The binder covers a largely helical surface of an ABM domain-containing protein from Vibrio, along with a neighbouring loop and strand. The patch has a hydrophobic centre and a polar, partly acidic rim. All structures and binding effects described here are inferred by computation, and none is an experimental observation.

Target sequence: MIHLTATLHAKADHKQTVRQLAQEMLAPTRQEQGCMRYELFEQQATEGMFLFQEQFVDQAAFDNHCQSEHFQKFIAALDGLLAEEPVLQFYSALN

Starting minibinder, 86 residues: GRREQAERARRIIQLVKRNLKRILREARRRGPFTVEELTEALEEVVDEAAEKYGSFSSVVLFMIRLWRYMIEQNPESFIRYVEKIR

A model of the two together, with the target as the first chain:
């Protein structure tokens, strides 16, 4: 079980574009065989700060997600739109 | 423009993937890879891409860091994934 968060910080003048691109990831990612959870949030205090909460059944499923056509198109489309590099954090479940 | 920048990032990512697959296929004939060997192969391919393209955008750098993470977490899973992309 792979648990992670991904944070995207859009540049001030690209907030709407990043929001739309991130929203477009939801359906195709949720259709992946090994995707257990894929939810998108925008930080209330800071518009343009986006958080994905992600869960995949195993490492192979996560690797497949990262190499998917929709993921690669998404990452390429983000080029130039972010204030900083995306941040990934991985977690162990304590339940 | 933004379209050309996205195409450049895509080309660099594809080049790194293609060359990494090539190195893995060639070395596969000799046995399984360690984390150290996979990391060295990735660094070599990244260096070659940097020589060809000059500089990397933040999203290209992010993808390289992501691949390093995948190698460190489970090198066999990473190899199987790379071999499946044909």
């Amino acid at each position: 079980m792979i648990h992670l968060t991904a944070t995207l910080h859009a540049k001030a003048d690209h907030k709407q574009t990043v929001r739309q691109l991130a929203q477009e990831m939801l359906a195709p990612t949720r259709q992946e065989q090994g995707c257990m959870r894929y939810e998108l949030f925008e930080q209330q205090a800071t518009e343009g700060m986006f958080l994905f909460q992600e869960q995949f059944v195993d490492q192979a499923a996560f690797d497949n997600h990262c190499q998917s056509e929709h993921f690669q198109k998404f990452i390429a489309a983000l080029d130039g739109l972010l204030a900083e590099e995306p941040v990934l954090q991985f977690y162990s479940a304590l339940n | 423009g933004r379209r050309e920048q996205a195409e450049r990032a895509r080309r660099i990512i594809q080049l790194v993937k293609r060359n990494l697959k090539r190195i893995l296929r060639e070395a596969r004939r000799r046995g399984p890879f360690t984390v150290e060997e996979l990391t060295e192969a990735l660094e070599e391919v990244v260096d070659e891409a940097a020589e060809k393209y000059g500089s990397f955008s933040s999203v290209v750098l992010f993808m390289i860091r992501l691949w390093r993470y995948m190698i460190e977490q489970n090198p066999e899973s990473f190899i199987r994934y790379v071999e499946k992309i044909r």

Binder helix 3 lays Val59, Phe62, Met63, Leu66, Tyr69 and Met70 across a patch that includes the target's Phe62, Cys66, Phe71, Ile75, Leu88 and Phe90, while binder helices 1 and 4 meet the rim. Every mutation is in the binder, and each candidate is built on and compared with the incumbent, the best design so far.

Candidate 1 carries R10Y in helix 1, where the arginine only grazes target Ala76. Predicted affinity increases greatly, and this becomes the incumbent. Tyr10 lies against target Gln72, Lys73 and Ala76. Nearby, binder Ala9 gains contact with target Ala76, while binder Ile13 packs against target Gln72 and binder Gln14 hydrogen-bonds to it, although binder Met63 loses target Ile75. The ring probably helps seat helix 1, and removing a positive charge near a target lysine may also help.

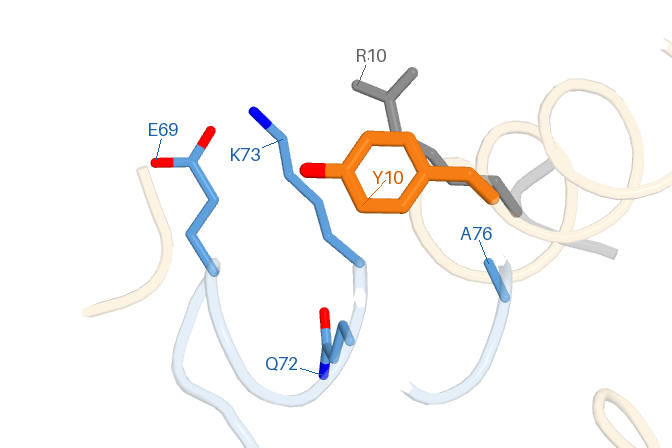
R10Y beside target Gln72, Lys73 and Ala76, with the old side chain gray, the new one orange and target residues blue. Only one of the repeated predictions is pictured each time, with dashes for its possible hydrogen bonds; the text counts only contacts that most of the models share.

Candidate 2 makes K17L, replacing a helix 1 lysine that hydrogen-bonds to target Gln72. Predicted binding is essentially unchanged, so the incumbent stays. Leucine hardly reaches that glutamine, and binder Trp67 loses its hydrogen bond to target Gln67, while binder Met63 regains target Ile75. The lysine's bond appears dispensable, perhaps because water competes for it.

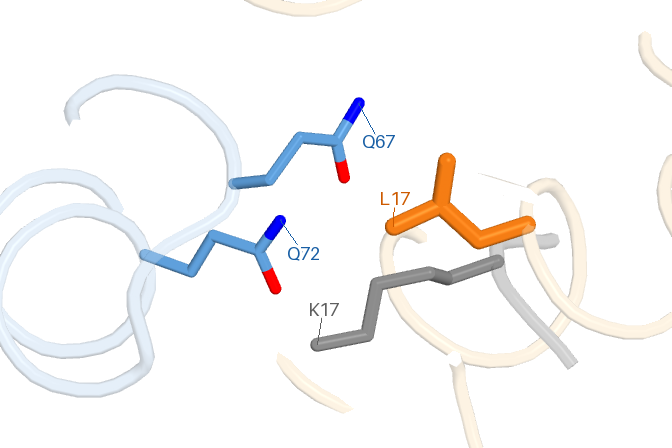
K17L with target Gln67 and Gln72.

Candidate 3 introduces Q5R early in helix 1, where the glutamine rests against target Asp79. It comes out ahead in the prediction and is carried forward. Arg5 touches the same aspartate, and the distant binder Tyr81 gains a hydrogen bond to target Gln67. No salt bridge appears at position 5, and the local contacts do not explain the gain.

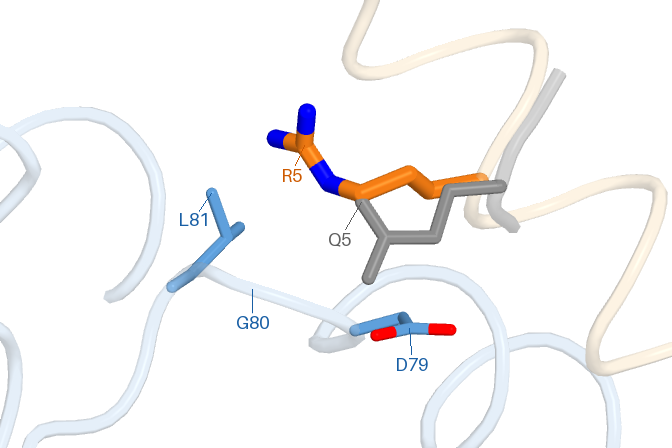
Q5R near target Asp79, Gly80 and Leu81.

Candidate 4 combines K17L with S77N and Y81L in helix 4. Beforehand, Lys17 hydrogen-bonds to target Gln72, Ser77 skims target Ala60 and Asp63, and Tyr81 both packs against and hydrogen-bonds to target Gln67. The combination is superior by the score, and all three mutations enter the incumbent. Leu17 makes little contact, Asn77 sits against target Ala60, and binder Leu81 spans target Asp63, Asn64 and Gln67. Binder Tyr69 also gains a hydrogen bond to target Gln59. Since K17L alone was neutral earlier, a closer fit of helix 4 is plausible, but no single mutation can be credited.

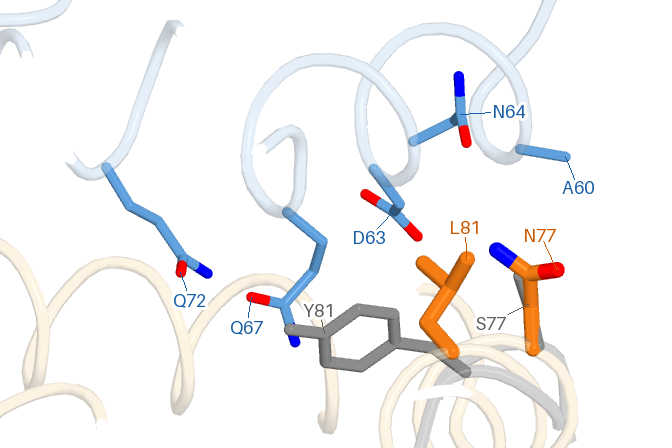
Y81L and S77N facing target Ala60, Asp63, Asn64 and Gln67.

Candidate 5 places A27G in a loop, at an alanine with no lasting target contact. The predicted effect is neutral, and the mutation is not kept. Glycine is equally uninvolved. Binder Tyr69 loses its hold on target Gln59, suggesting that this interaction contributes little.

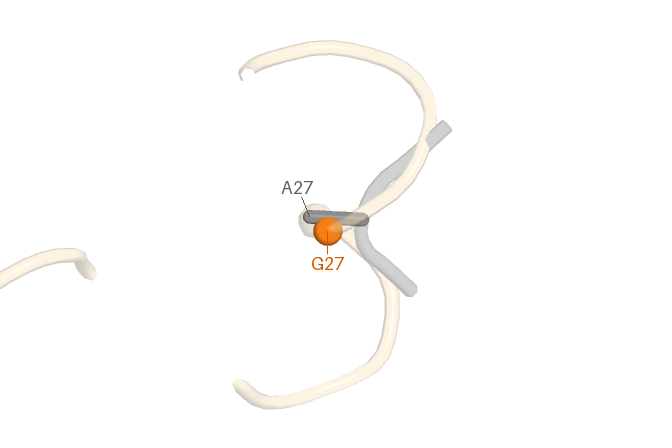
A27G, with no target residue close enough to draw.

Candidate 6 brings together A9K, L66R and Y69L. Ala9 contacts target Ala76 and Asp79, Leu66 nestles among target Phe62, Cys66 and Phe71, and Tyr69 meets target Gln59, Phe62 and Phe90. Predicted binding is reduced, and the incumbent stands. Lys9 forms a salt bridge with target Asp79, but Arg66 makes only glancing contacts and Leu69 has no steady partner. Lost hydrophobic packing likely outweighs the new charge pair, though the individual effects are not separated.

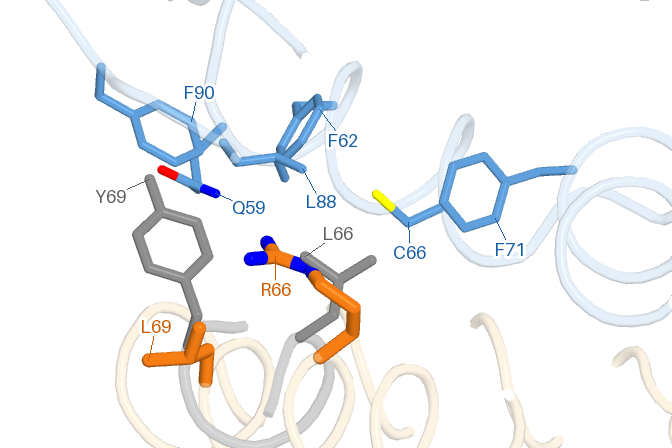
L66R and Y69L with target Phe62, Cys66, Phe71 and Phe90.

Candidate 7 has Q73K, at a helix 3 glutamine that leans on target Gln59. It is level with the incumbent by the score and is set aside. Lysine keeps the same contact, so either long polar side chain seems adequate at this edge.

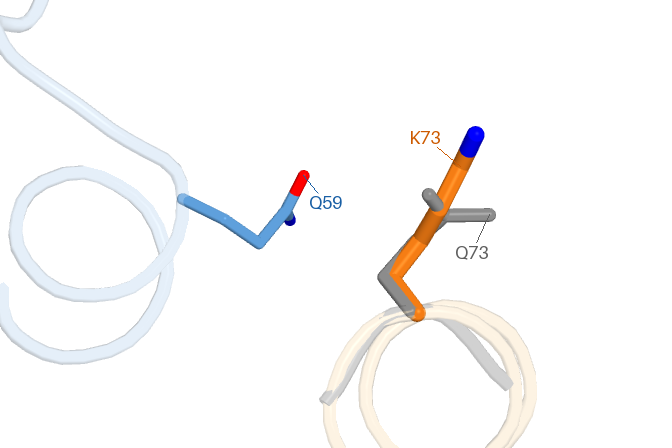
Q73K next to target Gln59.

Candidate 8 applies R2F to the tip of helix 1, where the arginine touches target Thr17 and Leu81. Predicted affinity holds about steady, and Arg2 remains. Phenylalanine keeps target Leu81 and exchanges target Thr17 for His14 and Gly80, while binder Arg5 gains a salt bridge to target Asp79. These peripheral arrangements appear roughly equivalent.

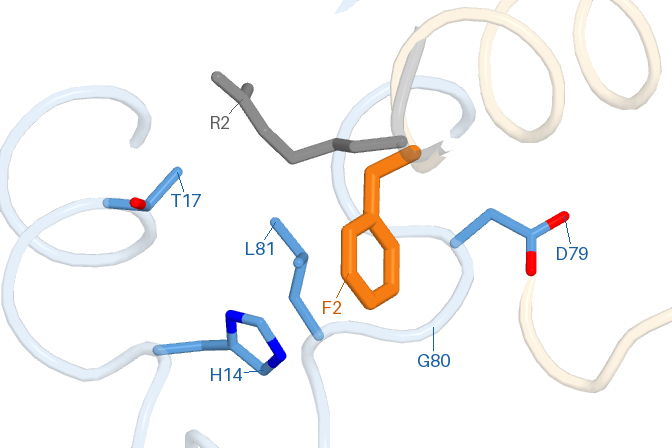
R2F among target His14, Thr17, Gly80 and Leu81.

Candidate 9 makes R65N in helix 3, replacing an arginine salt-bridged to target Glu85. Predicted binding is about the same, and the incumbent is retained. The shorter asparagine scarcely reaches the glutamate. A charge pair on the rim may repay little more than the cost of shedding its water.

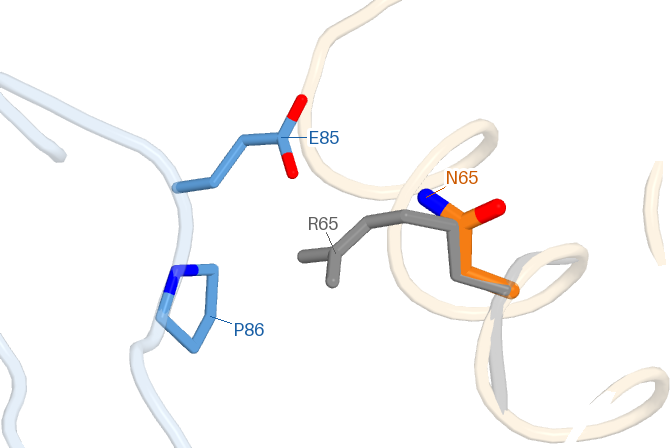
R65N beside target Glu85 and Pro86.

Candidate 10 introduces S58R at the start of helix 3, where the serine abuts target Glu85. It comes out even in the prediction and is not adopted. Arg58 hydrogen-bonds to the backbone of target Leu82 and lies along target Glu84 and Glu85, but it also approaches target Lys11. Repulsion between the positive charges may cancel the added interactions.

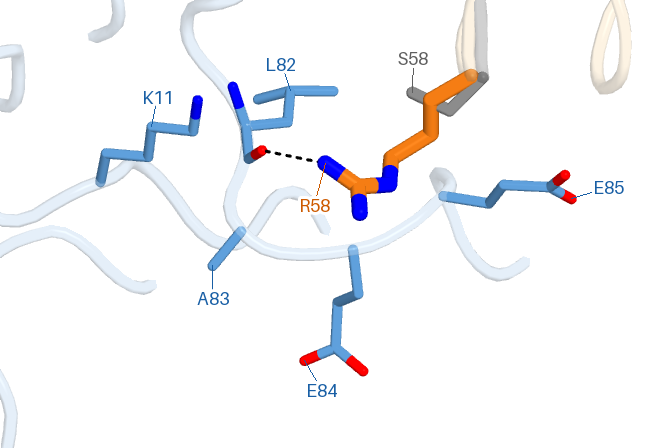
S58R with target Lys11, Leu82, Glu84 and Glu85.

Candidate 11 combines A9K, L61R and M70H. Ala9 rests on target Ala76 and Asp79, Leu61 brushes target Glu85, and Met70 covers target Asp63, Cys66 and Gln67. Predicted affinity decreases sharply, so none is kept. Lys9 and Arg61 form salt bridges with target Asp79 and Glu85, respectively. His70 hydrogen-bonds to target Asp63 but gives up target Gln67, and helix 1 loses some packing, including Tyr10 against target Ala76. Histidine may fit less well than flexible methionine. However, that Tyr10 contact also disappears in candidate 6, so the shared A9K is another suspect.

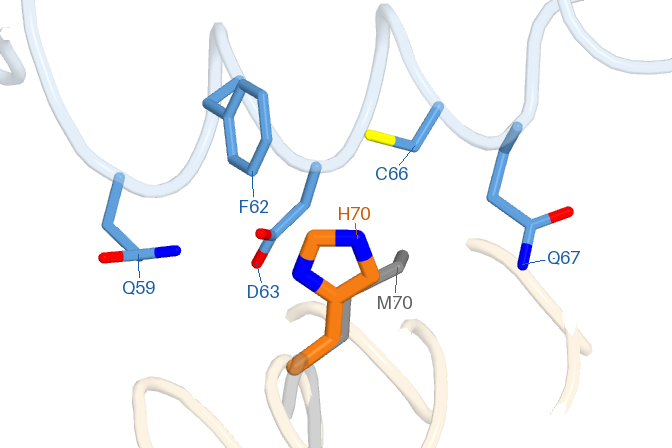
M70H facing target Asp63, Cys66 and Gln67.

Candidate 12 carries M63W in helix 3, where the methionine sits on target Phe71 and Ile75. It is far inferior by the score, and Met63 stays. Tryptophan keeps those partners and adds target Cys66 and Gln72, yet binder Ala9 loses target Ala76 and Asp79, and binder Arg2 loses target Thr17. The bulky, rigid indole probably wedges into a tight space and shifts helix 1, so extra local contact comes at a cost to the overall fit.

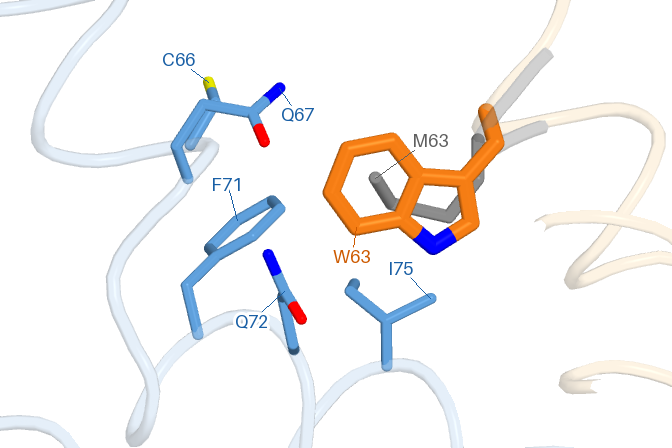
M63W among target Cys66, Phe71, Gln72 and Ile75.

Candidate 13 makes Y10R, L17K and L81F. Tyr10 covers target Gln72, Lys73 and Ala76, Leu17 lightly touches target Gln67 and Gln72, and binder Leu81 contacts target Asp63, Asn64 and Gln67. The predicted effect is strongly negative, leaving the incumbent in place. Phe81 keeps the leucine's partners and Lys17 recovers its bond to target Gln72, but Arg10 holds only target Ala76, and binder Gln14 loses its hydrogen bond. Given candidate 1, removal of the tyrosine is the likeliest cause.

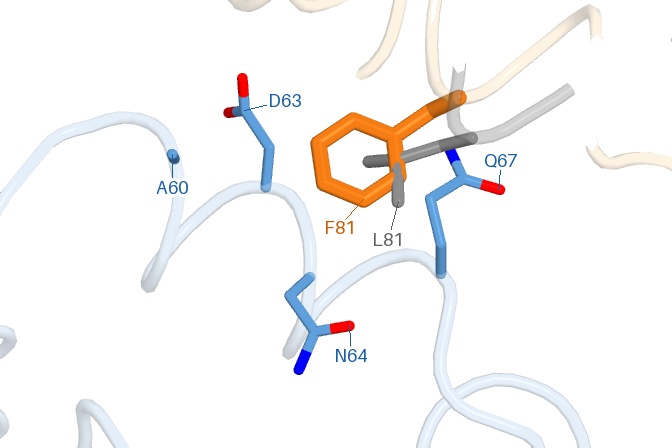
L81F with target Asp63, Asn64 and Gln67.

Candidate 14 has R5N, at the arginine lying against target Asp79. Predicted affinity shows no clear change, and Arg5 is kept. Asparagine maintains the contact without a charge, which argues against simple charge attraction as the reason for the gain in candidate 3.

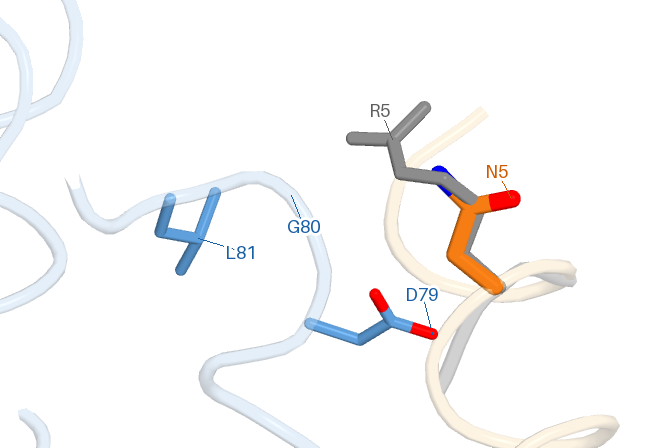
R5N near target Asp79, Gly80 and Leu81.

Candidate 15 introduces Y69F, where the tyrosine hydrogen-bonds to target Gln59 and presses against target Phe62 and Phe90. Predicted binding is effectively unchanged, as is the incumbent. Phenylalanine loses the glutamine but retains both aromatic partners, suggesting that the hydroxyl is optional while the ring is in place.

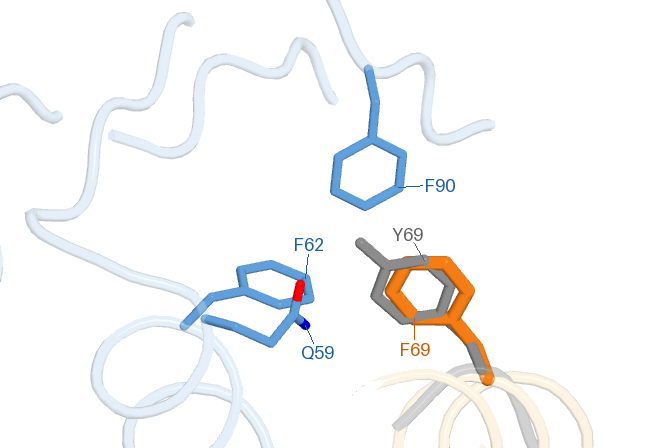
Y69F beside target Gln59, Phe62 and Phe90.

Candidate 16 alters helix 4 with N77V, F78Y and L81Y. Asn77 contacts target Ala60, Phe78 just reaches target Gln67, and binder Leu81 lies across target Asp63, Asn64 and Gln67. It comes out behind in the prediction and is dropped. Val77 adds target Asp63, and Tyr78 remains marginal. Tyr81 bonds to the backbone of target Ala60 but leaves target Asp63 and Gln67, while binder Trp67 and Tyr69 lose their hydrogen bonds to the target. A poorer fit around target Gln67 may be responsible, with the blame unresolved among the mutations.

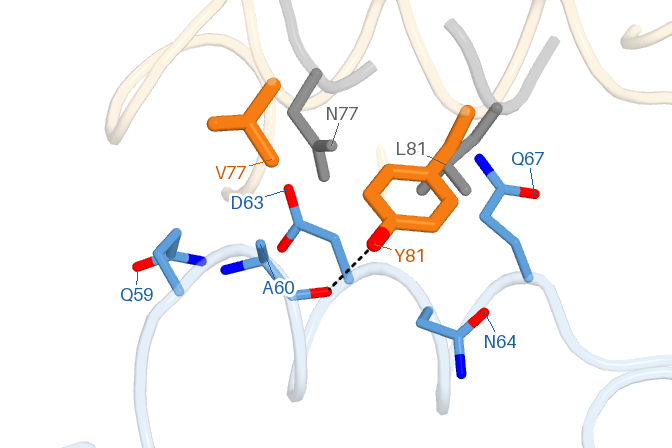
L81Y and N77V facing target Ala60, Asp63, Asn64 and Gln67.

Candidate 17 joins R5H, L66M and Y69W. Arg5 touches target Asp79, Leu66 meets target Phe62, Cys66 and Phe71, and Tyr69 meets target Gln59, Phe62 and Phe90. Predicted affinity decreases, and the incumbent holds. His5 and Trp69 keep their predecessors' partners, though without the hydrogen bond to target Gln59, while Met66 trades target Phe71 for Leu88. The centre may be sensitive to shape as well as hydrophobicity, but these modest contact changes single out no cause.

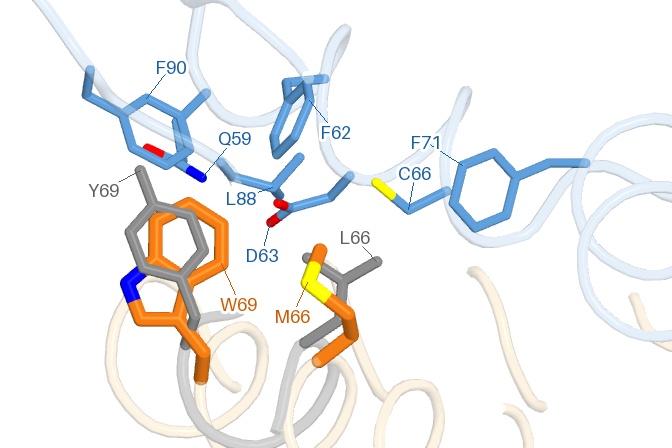
Y69W and L66M with target Phe62, Phe71, Leu88 and Phe90.

Candidate 18 carries R5H, A6W and Y69L. Arg5 rests on target Asp79, Ala6 grazes target Ala76 and Ala77, and Tyr69 engages target Gln59, Phe62 and Phe90. It is inferior by the score and is not taken forward. Trp6 settles against both alanines, but His5 nearly loses the aspartate, Leu69 retains only target Phe90, and binder Met70 loses target Cys66. As in candidate 6, lacking a ring at position 69 plausibly contributes, although Y69L is never tested alone.

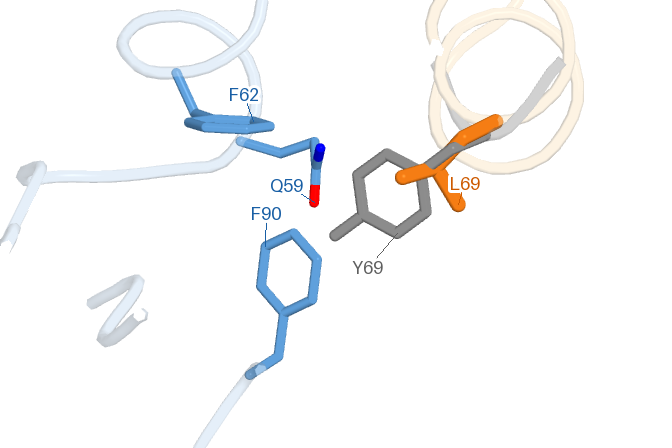
Y69L beside target Gln59, Phe62 and Phe90.

The best design overall is candidate 4, which carries Q5R, R10Y, K17L, S77N and Y81L. It comes out far ahead of the start in the prediction, and its interface is modelled with confidence.

Final sequence: GRRERAERAYRIIQLVLRNLKRILREARRRGPFTVEELTEALEEVVDEAAEKYGSFSSVVLFMIRLWRYMIEQNPENFIRLVEKIR

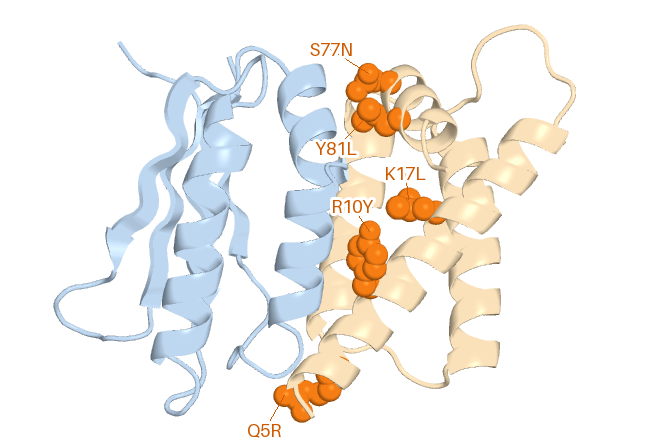
The final complex, with the target pale blue, the binder pale orange and side chains that differ from the start as orange spheres.

Against this target, the predictions favor a closely fitted hydrophobic face on binder helix 3. That means methionine at 63 against target Phe71 and Ile75, and tyrosine or phenylalanine at 69 against target Phe62 and Phe90. Binder Leu66 and Met70 seem worth preserving, though the evidence comes from combined mutations, and binder Val59 and Phe62 complete the face without having been varied. On helix 1, the clearest preference is tyrosine at 10, covering target Gln72, Lys73 and Ala76, with arginine or asparagine at 5. On helix 4, Asn77 and Leu81 are favored as part of a combination.

Binder positions 2, 17, 58, 65 and 73 tolerate the substitutions tried, and added salt bridges on the rim bring no evident predicted benefit. The predictions argue most clearly against tryptophan at 63 and a return to arginine at 10. They also disfavor combinations that put charged or polar side chains at 66 or 70, or that remove the ring at 69.